# Fitting a helical minibinder to a STAS/SEC14 domain-containing protein

A surface that mixes hydrocarbon with charge poses a double problem: a binder must cover the nonpolar side chains while leaving the polar groups with either water or a partner. The largely helical site on this target, a STAS/SEC14 domain-containing protein from Rhodospirillales, was such a surface.

Target sequence: MGISWKIHKAENLVSFSVFGQSSLLETVDALRDLATAPDFRSGMRRLYVCDDDLTAAPGLDSTQGAFVDVLGFQIAKMFDHPATAALVYRRDNTVAADRFANTARVCDEIYARDGKGPMDRKVFEDIEDAVAWLNLPPGFRPL

Starting minibinder, 77 residues: DDDDDEKKKRENQEKLMKEIAYAIDDARAAWDSEDIDDVLRKLKGALIKIFKKFGLFTDDLDDIIDFFKDIFKKAKK

A model of the two together, with the target as the first chain:
Amino acid sequence: MGISWKIHKAENLVSFSVFGQSSLLETVDALRDLATAPDFRSGMRRLYVCDDDLTAAPGLDSTQGAFVDVLGFQIAKMFDHPATAALVYRRDNTVAADRFANTARVCDEIYARDGKGPMDRKVFEDIEDAVAWLNLPPGFRPL
Amino acid sequence: DDDDDEKKKRENQEKLMKEIAYAIDDARAAWDSEDIDDVLRKLKGALIKIFKKFGLFTDDLDDIIDFFKDIFKKAKK
């Protein structure tokens, strides 16, 4: 699983493109670059947009993907909790749905170890619905 | 049964994520009170054990430890 990101400073938002073709080290480097970026701030909202071929990608196996997810949770816990996250994936991407459900359970448990509440998450099939939920103007281009 | 295989895979992934997260938490907690090189060495040893237990093999572990060094230095909490 690969990740690229864009910081929207004025909107207090980080958008993520989640795709399948990436190495573990490339993904770790992308997360390091985000966490150390000058414009990255505590409390930024997050928008994840998953590619349709996320789970078919040969770049990371499911075990490596789980490791990457934990890195993302730990960064969020250190820098931007409480966090609001919109997740966008197509309705027929059941593997993405199962993965996000599994990671949500673990993420909330990890947050609770620091006395932090669960992430405020919502799932959408359409990126424009996520944009609206985040109170962003119609036609905002997060990626 | 395919359902049993998927359930076991999901449980294995959740266990892996928790073990990694707890190892990271332990390193964070020790960062300010222990020698930094000892903290990173302990984290590396824990990750090696976890990776072997869950079948995750990578030559990139030193780069991953450098990632944690950078992140812990930048974090305020």
């Amino acid at each position: 699983m690969g990740i690229s990101w864009k910081i929207h400073k004025a909107e207090n938002l980080v958008s993520f493109s989640v795709f399948g073709q990436s190495s573990l080290l490339e993904t770790v480097d992308a997360l390091r670059d985000l966490a150390t970026a000058p414009d990255f701030r505590s409390g930024m909202r997050r928008l994840y947009v998953c590619d349709d071929d996320l789970t078919a990608a040969p770049g990371l196996d499911s075990t490596q993907g789980a490791f990457v997810d934990v890195l993302g949770f730990q960064i969020a816990k250190m820098f931007d909790h409480p966090a609001t996250a919109a997740l966008v994936y197509r309705r027929d991407n059941t593997v993405a749905a199962d993965r996000f459900a599994n990671t949500a359970r673990v993420c909330d448990e990890i947050y609770a170890r620091d006395g932090k509440g669960p992430m405020d998450r919502k799932v959408f099939e359409d990126i424009e619905d996520a944009v609206a939920w985040l109170n962003l103007p119609p036609g905002f281009r997060p990626l | 049964d395919d359902d049993d295989d998927e359930k076991k895979k999901r449980e294995n992934q959740e266990k892996l994520m928790k073990e990694i997260a707890y190892a990271i938490d332990d390193a964070r907690a020790a960062w300010d009170s222990e020698d930094i090189d000892d903290v990173l060495r302990k984290l590396k040893g824990a990750l090696i054990k976890i990776f072997k237990k869950f079948g995750l093999f990578t030559d990139d572990l030193d780069d991953i430890i450098d990632f944690f060094k950078d992140i812990f230095k930048k974090a305020k909490k």

All structures and binding outcomes here were computed, with no affinity measurements behind them.

At the start, binder helix 1 lay against target A66, F67, V70, Q74, V106 and I110, and formed salt bridges to target K77, R105, E109, R113 and D114. Helix 2 and the following loop reached target F67, T63 and Q64. Helix 3 covered target residues from L25 to T36 and from F67 to F79.

A script chose the substitutions. Each step was made on the best design so far and compared with it, and only improvements were carried forward.

## Helix 1, the loop and the end of helix 3

Step 1. On this prediction, I24V would make binding weaker. Binder I24 rested against target Q74, as did the valine, but the hydrogen bonds to Q74 from binder D25 and the backbone of binder A21 disappeared. Isoleucine's extra carbon may have helped position the glutamine for those bonds.

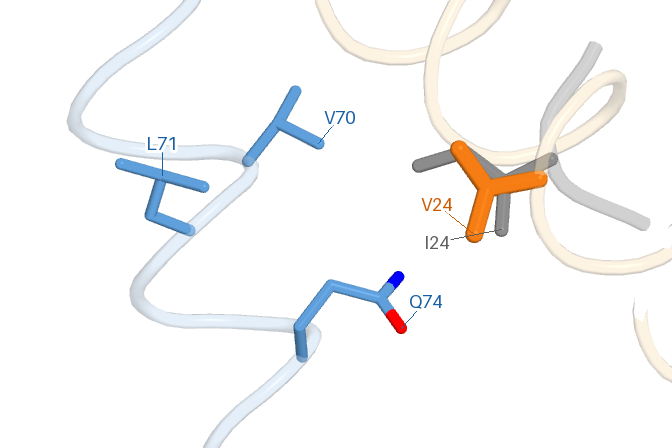
I24V beside target V70, L71 and Q74, with the old side chain gray, the new one orange and target residues blue. Only one of the repeated predictions is pictured each time, with dashes for its possible hydrogen bonds; the text follows the consensus of the predictions, so the two can differ.

Step 2. With L56M+K74R, the predicted affinity of the binder for the target rose, and both substitutions were kept. In the loop, binder M56 retained leucine's contacts with target T63 and Q64 and also reached target F67. On helix 3, binder R74 lay against target T36 and F79, as lysine had, and added hydrogen bonds to the target backbone at A35, T36, A37 and F40. Arginine's broad guanidinium group suits the carbonyls exposed where a helix ends, although either substitution could have supplied the gain.

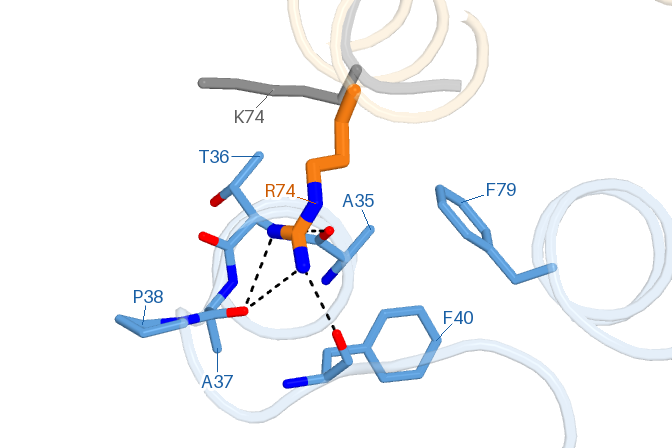
K74R with target A35, T36, A37, P38, F40 and F79.

Step 3. For A21N, the computed consequence was far worse binding. On helix 1, binder A21 had nestled against target F73 and I110, its backbone hydrogen-bonded to target Q74. The variant could not be placed reliably, so its contacts were unknown. A larger, polar side chain plausibly fitted badly into this nonpolar spot.

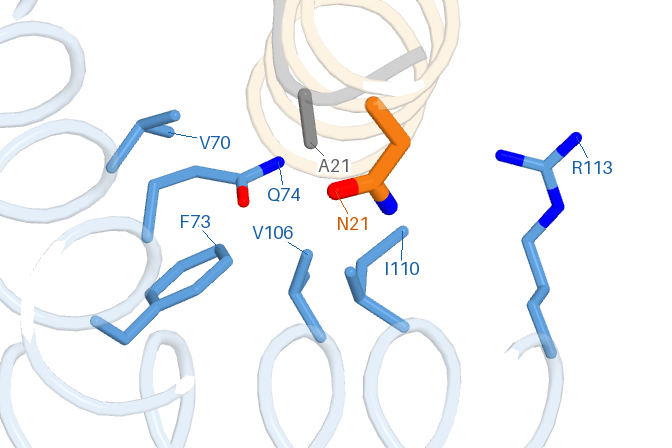
A21N laid onto the earlier design's pose, near target F73, Q74 and I110.

Step 4. With the best design so far as the baseline, R28Y+D63E raised predicted affinity, and the pair was carried forward. Binder R28, on helix 1, had touched target M78 while sitting near the positive target K77. Tyrosine kept the M78 contact without the charge. On helix 3, binder residue 63 touched target L25 as either acid. Relief of repulsion was a reasonable explanation, but R28Y was never tested alone.

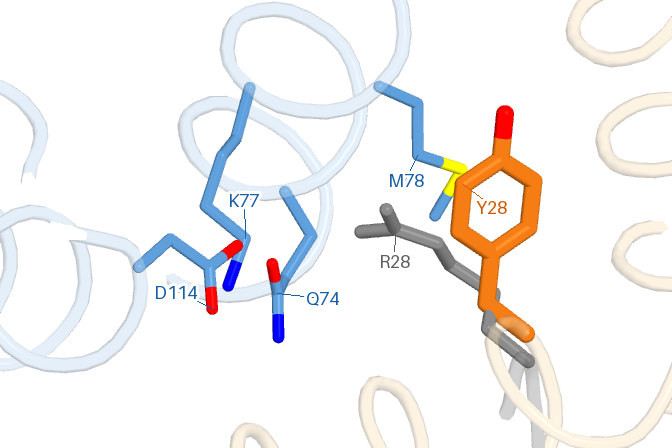
R28Y with target Q74, K77, M78 and D114.

## The binding faces of helices 1 and 3

Step 5. As modelled, E14D+F67T would make binding little different. Binder D14, on helix 1, preserved glutamate's salt bridge to target R105 and its contact with target V106. Binder F67, on helix 3, had sat among target V28, L31, R32, L71 and I75, whereas threonine reached only V28 and R32. New packing elsewhere, including binder F68 against target F67, may have compensated.

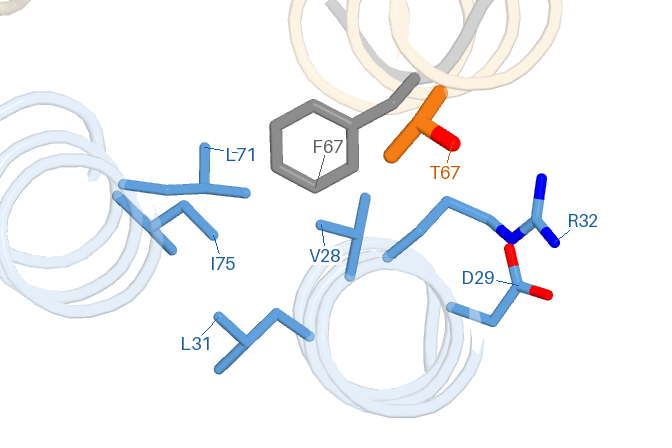
Binder F67T among target V28, L31, R32, L71 and I75.

Step 6. With A21M+D60N, predicted affinity fell steeply. Binder M21 kept alanine's contacts with target F73 and I110 and added target V70, but lost the backbone hydrogen bond to target Q74. Binder residue 60, on helix 3, touched target L25 before and after. Together with A21N, this suggested that position 21 lacked room for larger side chains, polar or not, although D60N could have contributed.

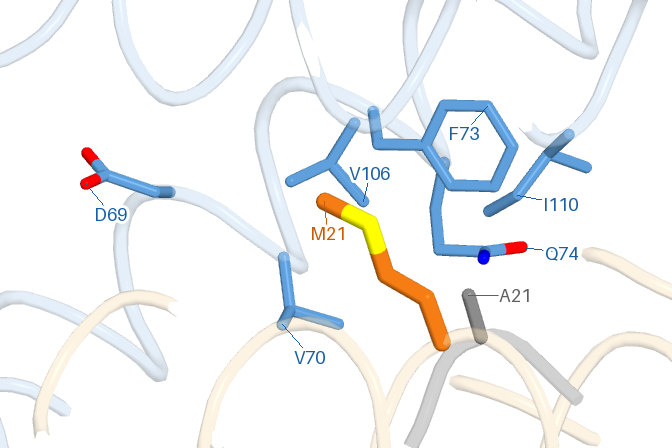
A21M with target V70, F73, Q74 and I110.

Step 7. The substitution was M17W, and predicted binding worsened greatly. Binder M17, on helix 1, had fitted between target A66, V70 and V106. No dependable arrangement of the complex emerged with tryptophan. Its rigid rings probably could not occupy a space that suited a slim, flexible chain.

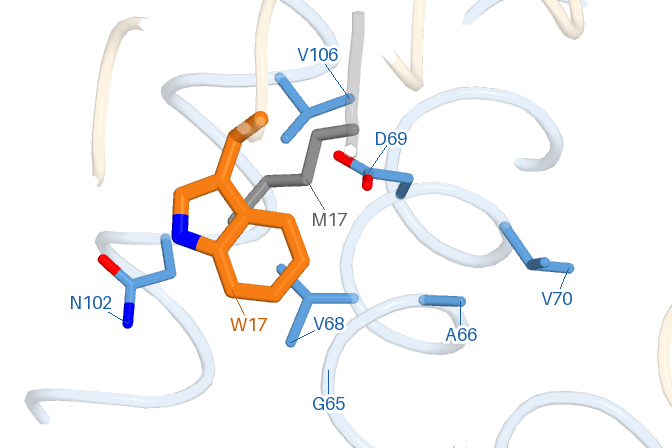
M17W near target A66, V70 and V106.

Step 8. Against the best design so far, K9A+R10K kept predicted affinity near baseline. Early in helix 1, binder K9 had only grazed target S62, and alanine made no consistent contact. Binder R10 had leaned on target N102, close to the like charge of target R105, while lysine merely brushed N102. These peripheral contacts appeared to matter little.

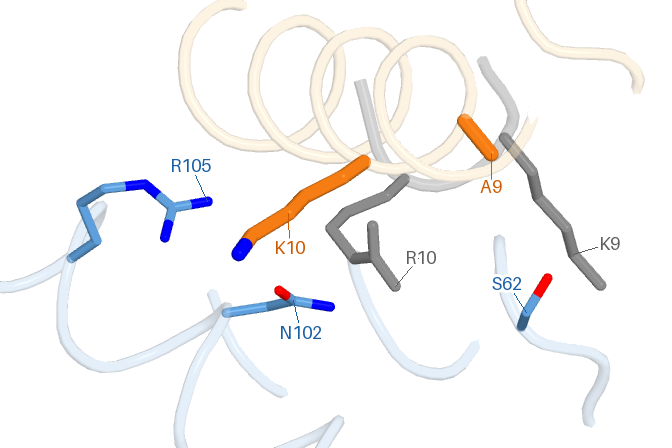
K9A+R10K with target S62, N102 and R105.

Step 9. On this prediction, D66A+F67Y would weaken binding. On helix 3, binder D66A gave up only a glancing contact with target R32. Binder Y67 retained target V28 and R32, met target L25 and hydrogen-bonded to target D29, but lost phenylalanine's contacts with target L31, L71 and I75. Threonine had lost those too without a net penalty, so lost packing was an incomplete explanation. The hydroxyl may have drawn the bulky ring into a less suitable position, though its effect was not separated from that of D66A.

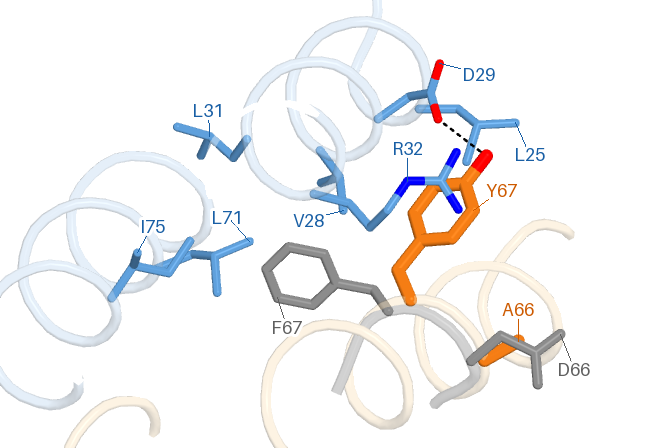
Binder D66A+F67Y with target L25, V28, D29, L31, R32, L71 and I75.

## The middle of helix 1

Step 10. With K18H, predicted affinity stayed about where it was. Binder K18 had formed a salt bridge with target E109. Histidine still lay against that glutamate and offered a hydrogen bond instead. Either kind of polar pairing seemed adequate here.

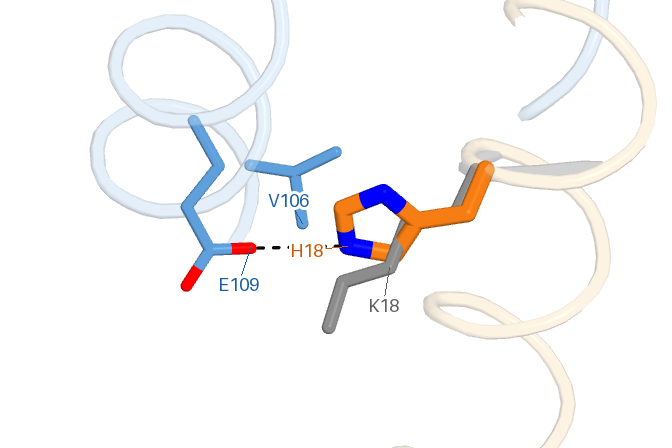
K18H beside target V106 and E109.

Step 11. For L16F, the computed consequence was better binding, and the substitution was kept. Binder L16 had touched target T63, while phenylalanine spread across target T63, A66 and F67. Binder Q13 also gained a hydrogen bond to the backbone of target S62. The larger ring probably covered nonpolar surface beyond leucine's reach. Unlike its neighbor at binder position 17, this position appeared to have room to spare.

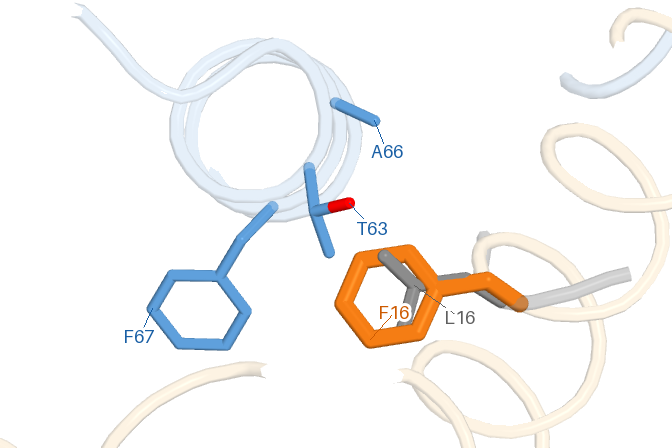
L16F with target T63, A66 and F67.

## The aromatic residues of helix 3

Step 12. Relative to the best design so far, I64W+F67H lowered predicted affinity sharply. Binder W64 kept isoleucine's contact with target F67 and added target V70. Binder H67 hydrogen-bonded to target D29 and R32 but left the nonpolar residues that phenylalanine had touched, and the binder shifted on the target. Tryptophan's bulk, histidine's polarity or both may have displaced it. As in step 9, new hydrogen bonding did not bring a better prediction.

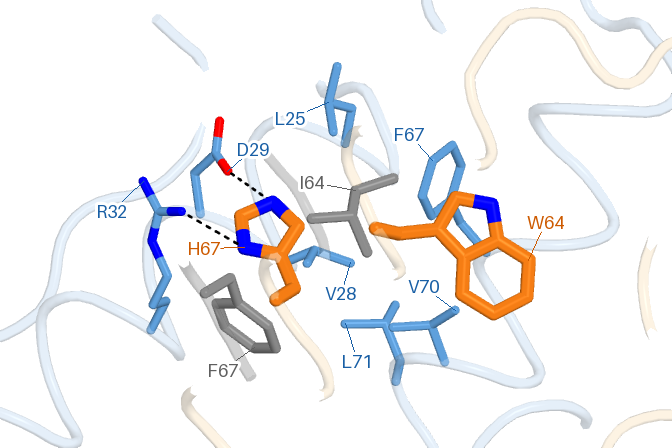
Binder I64W+F67H with target V28, D29, R32, F67, V70 and L71.

Step 13. As modelled, F72W would make binding much weaker. Both rings at binder position 72 rested on target M78, so the local contacts did not explain the loss. On helix 1, however, binder A21 lost its backbone hydrogen bond to target Q74, and target R113 switched its salt bridge from binder D25 to binder D26. The larger ring may have altered how the whole binder sat.

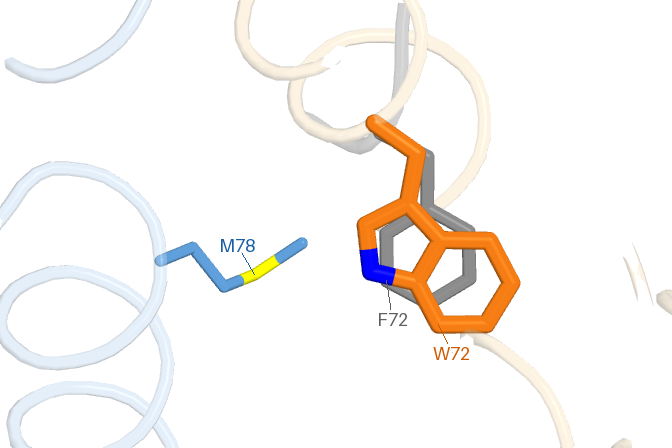
F72W beside target M78.

Step 14. With E63M+F68V, predicted affinity remained roughly unchanged. Binder M63 touched target L25 as glutamate had. Binder F68 had lain against target L71, which valine scarcely reached. Binder F67 also lost target L31, L71 and I75, while binder I64 gained target L24 and binder I71 gained target R32. This part of helix 3 seemed able to trade one packing arrangement for another.

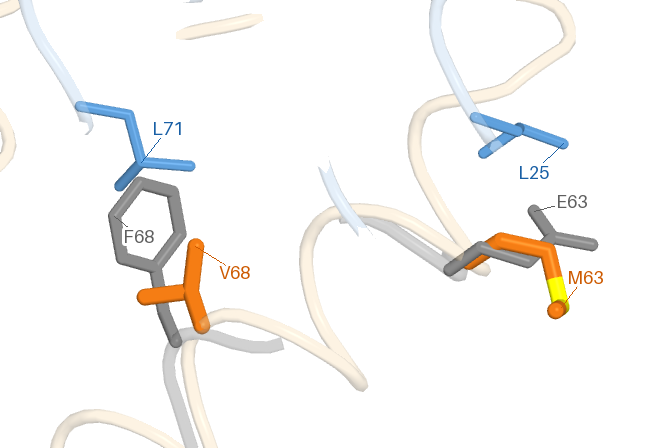
E63M+F68V with target L25 and L71.

## Charged and polar groups along helix 1

Step 15. The substitutions were E14R+F68P, and predicted binding worsened greatly. Binder E14 had paired with target R105, and binder F68 had covered target L71. The variant had no trustworthy bound structure. Arginine would replace attraction with repulsion, and proline, lacking a backbone amide hydrogen, could disrupt helix 3. Either might have been enough.

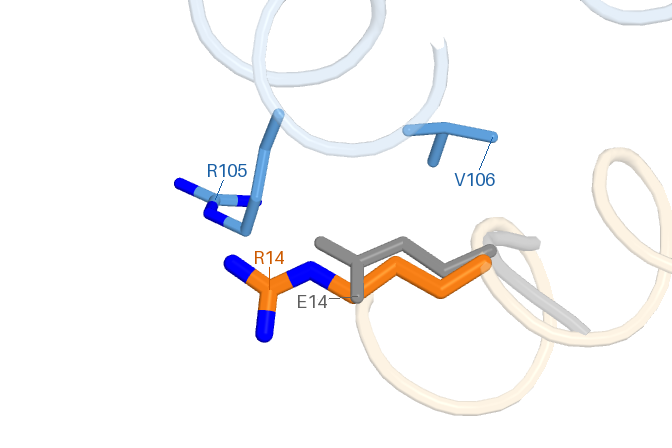
E14R laid onto the earlier design's pose, near target R105 and V106.

Step 16. Compared with the best design so far, F16Y kept predicted affinity close to baseline. Binder Y16 still touched target T63 and A66 and added a hydrogen bond to the T63 backbone, but lost contact with target F67. Binder R74 also lost its bonds to the backbone of target A35 and T36. Gains and losses apparently balanced.

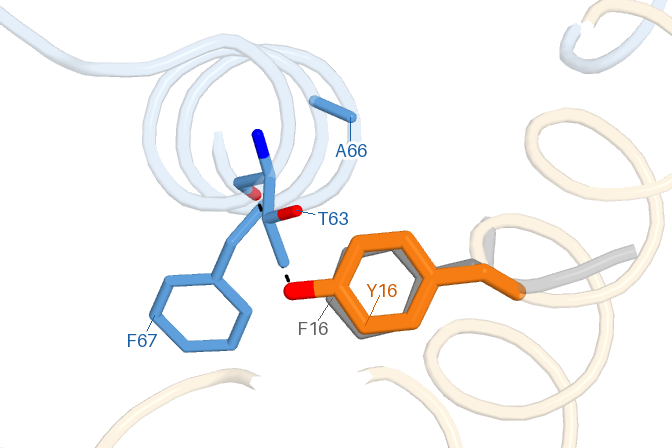
F16Y with target T63, A66 and F67.

Step 17. On this prediction, I24D would make binding far weaker. Binder D24 replaced isoleucine's packing against target Q74 with a hydrogen bond, and formed a salt bridge with target K77. Yet the bond from the binder A21 backbone to Q74 vanished, as it had with valine. The new polar contacts probably could not repay that loss and the cost of stripping water from a carboxylate.

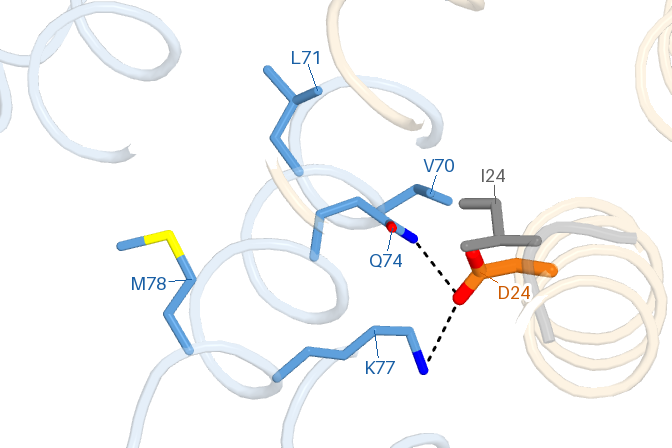
I24D with target V70, L71, Q74, K77 and M78.

## The whole interface

The best design overall carried L16F+R28Y+L56M+D63E+K74R, from steps 2, 4 and 11. It was predicted to bind far better than the starting design, and its interface was modelled with confidence.

Final sequence: DDDDDEKKKRENQEKFMKEIAYAIDDAYAAWDSEDIDDVLRKLKGALIKIFKKFGMFTDDLDEIIDFFKDIFKRAKK

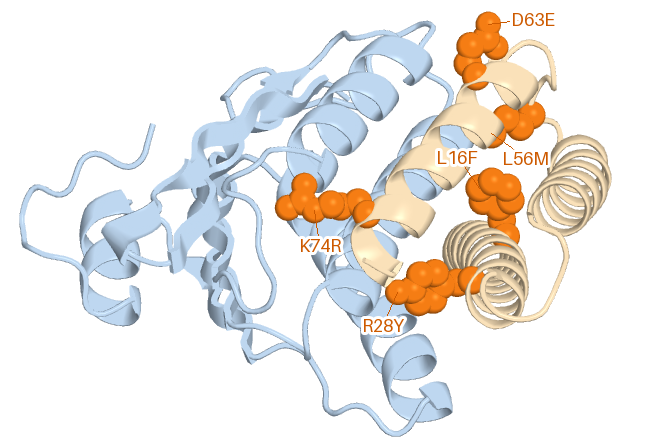
The final complex, with the target pale blue, the binder pale orange and side chains that differ from the start as orange spheres.

On binder helix 1, the predictions favored an aromatic ring at position 16 against target T63 and A66, flexible methionine at 17, small alanine at 21 and isoleucine at 24 beside target Q74. Either acid served at binder position 14 opposite target R105, and lysine or histidine at 18 opposite target E109. In paired substitutions, they favored uncharged binder Y28 near target K77, binder M56 reaching target F67, and binder R74 bonding to the target backbone around A35 to F40.

On helix 3, the predictions preferred phenylalanine to tryptophan at binder position 72, while variants with smaller residues at 67 or 68 were tolerated. They disfavored extra bulk at binder positions 17 and 21 and a shorter or charged residue at 24. Less certainly, because the substitutions came in pairs, they also disfavored polar rings at 67, tryptophan at 64, charge reversal at 14 and proline at 68. Overall, they favored extending the binder's contacts while preserving its close fit around target Q74.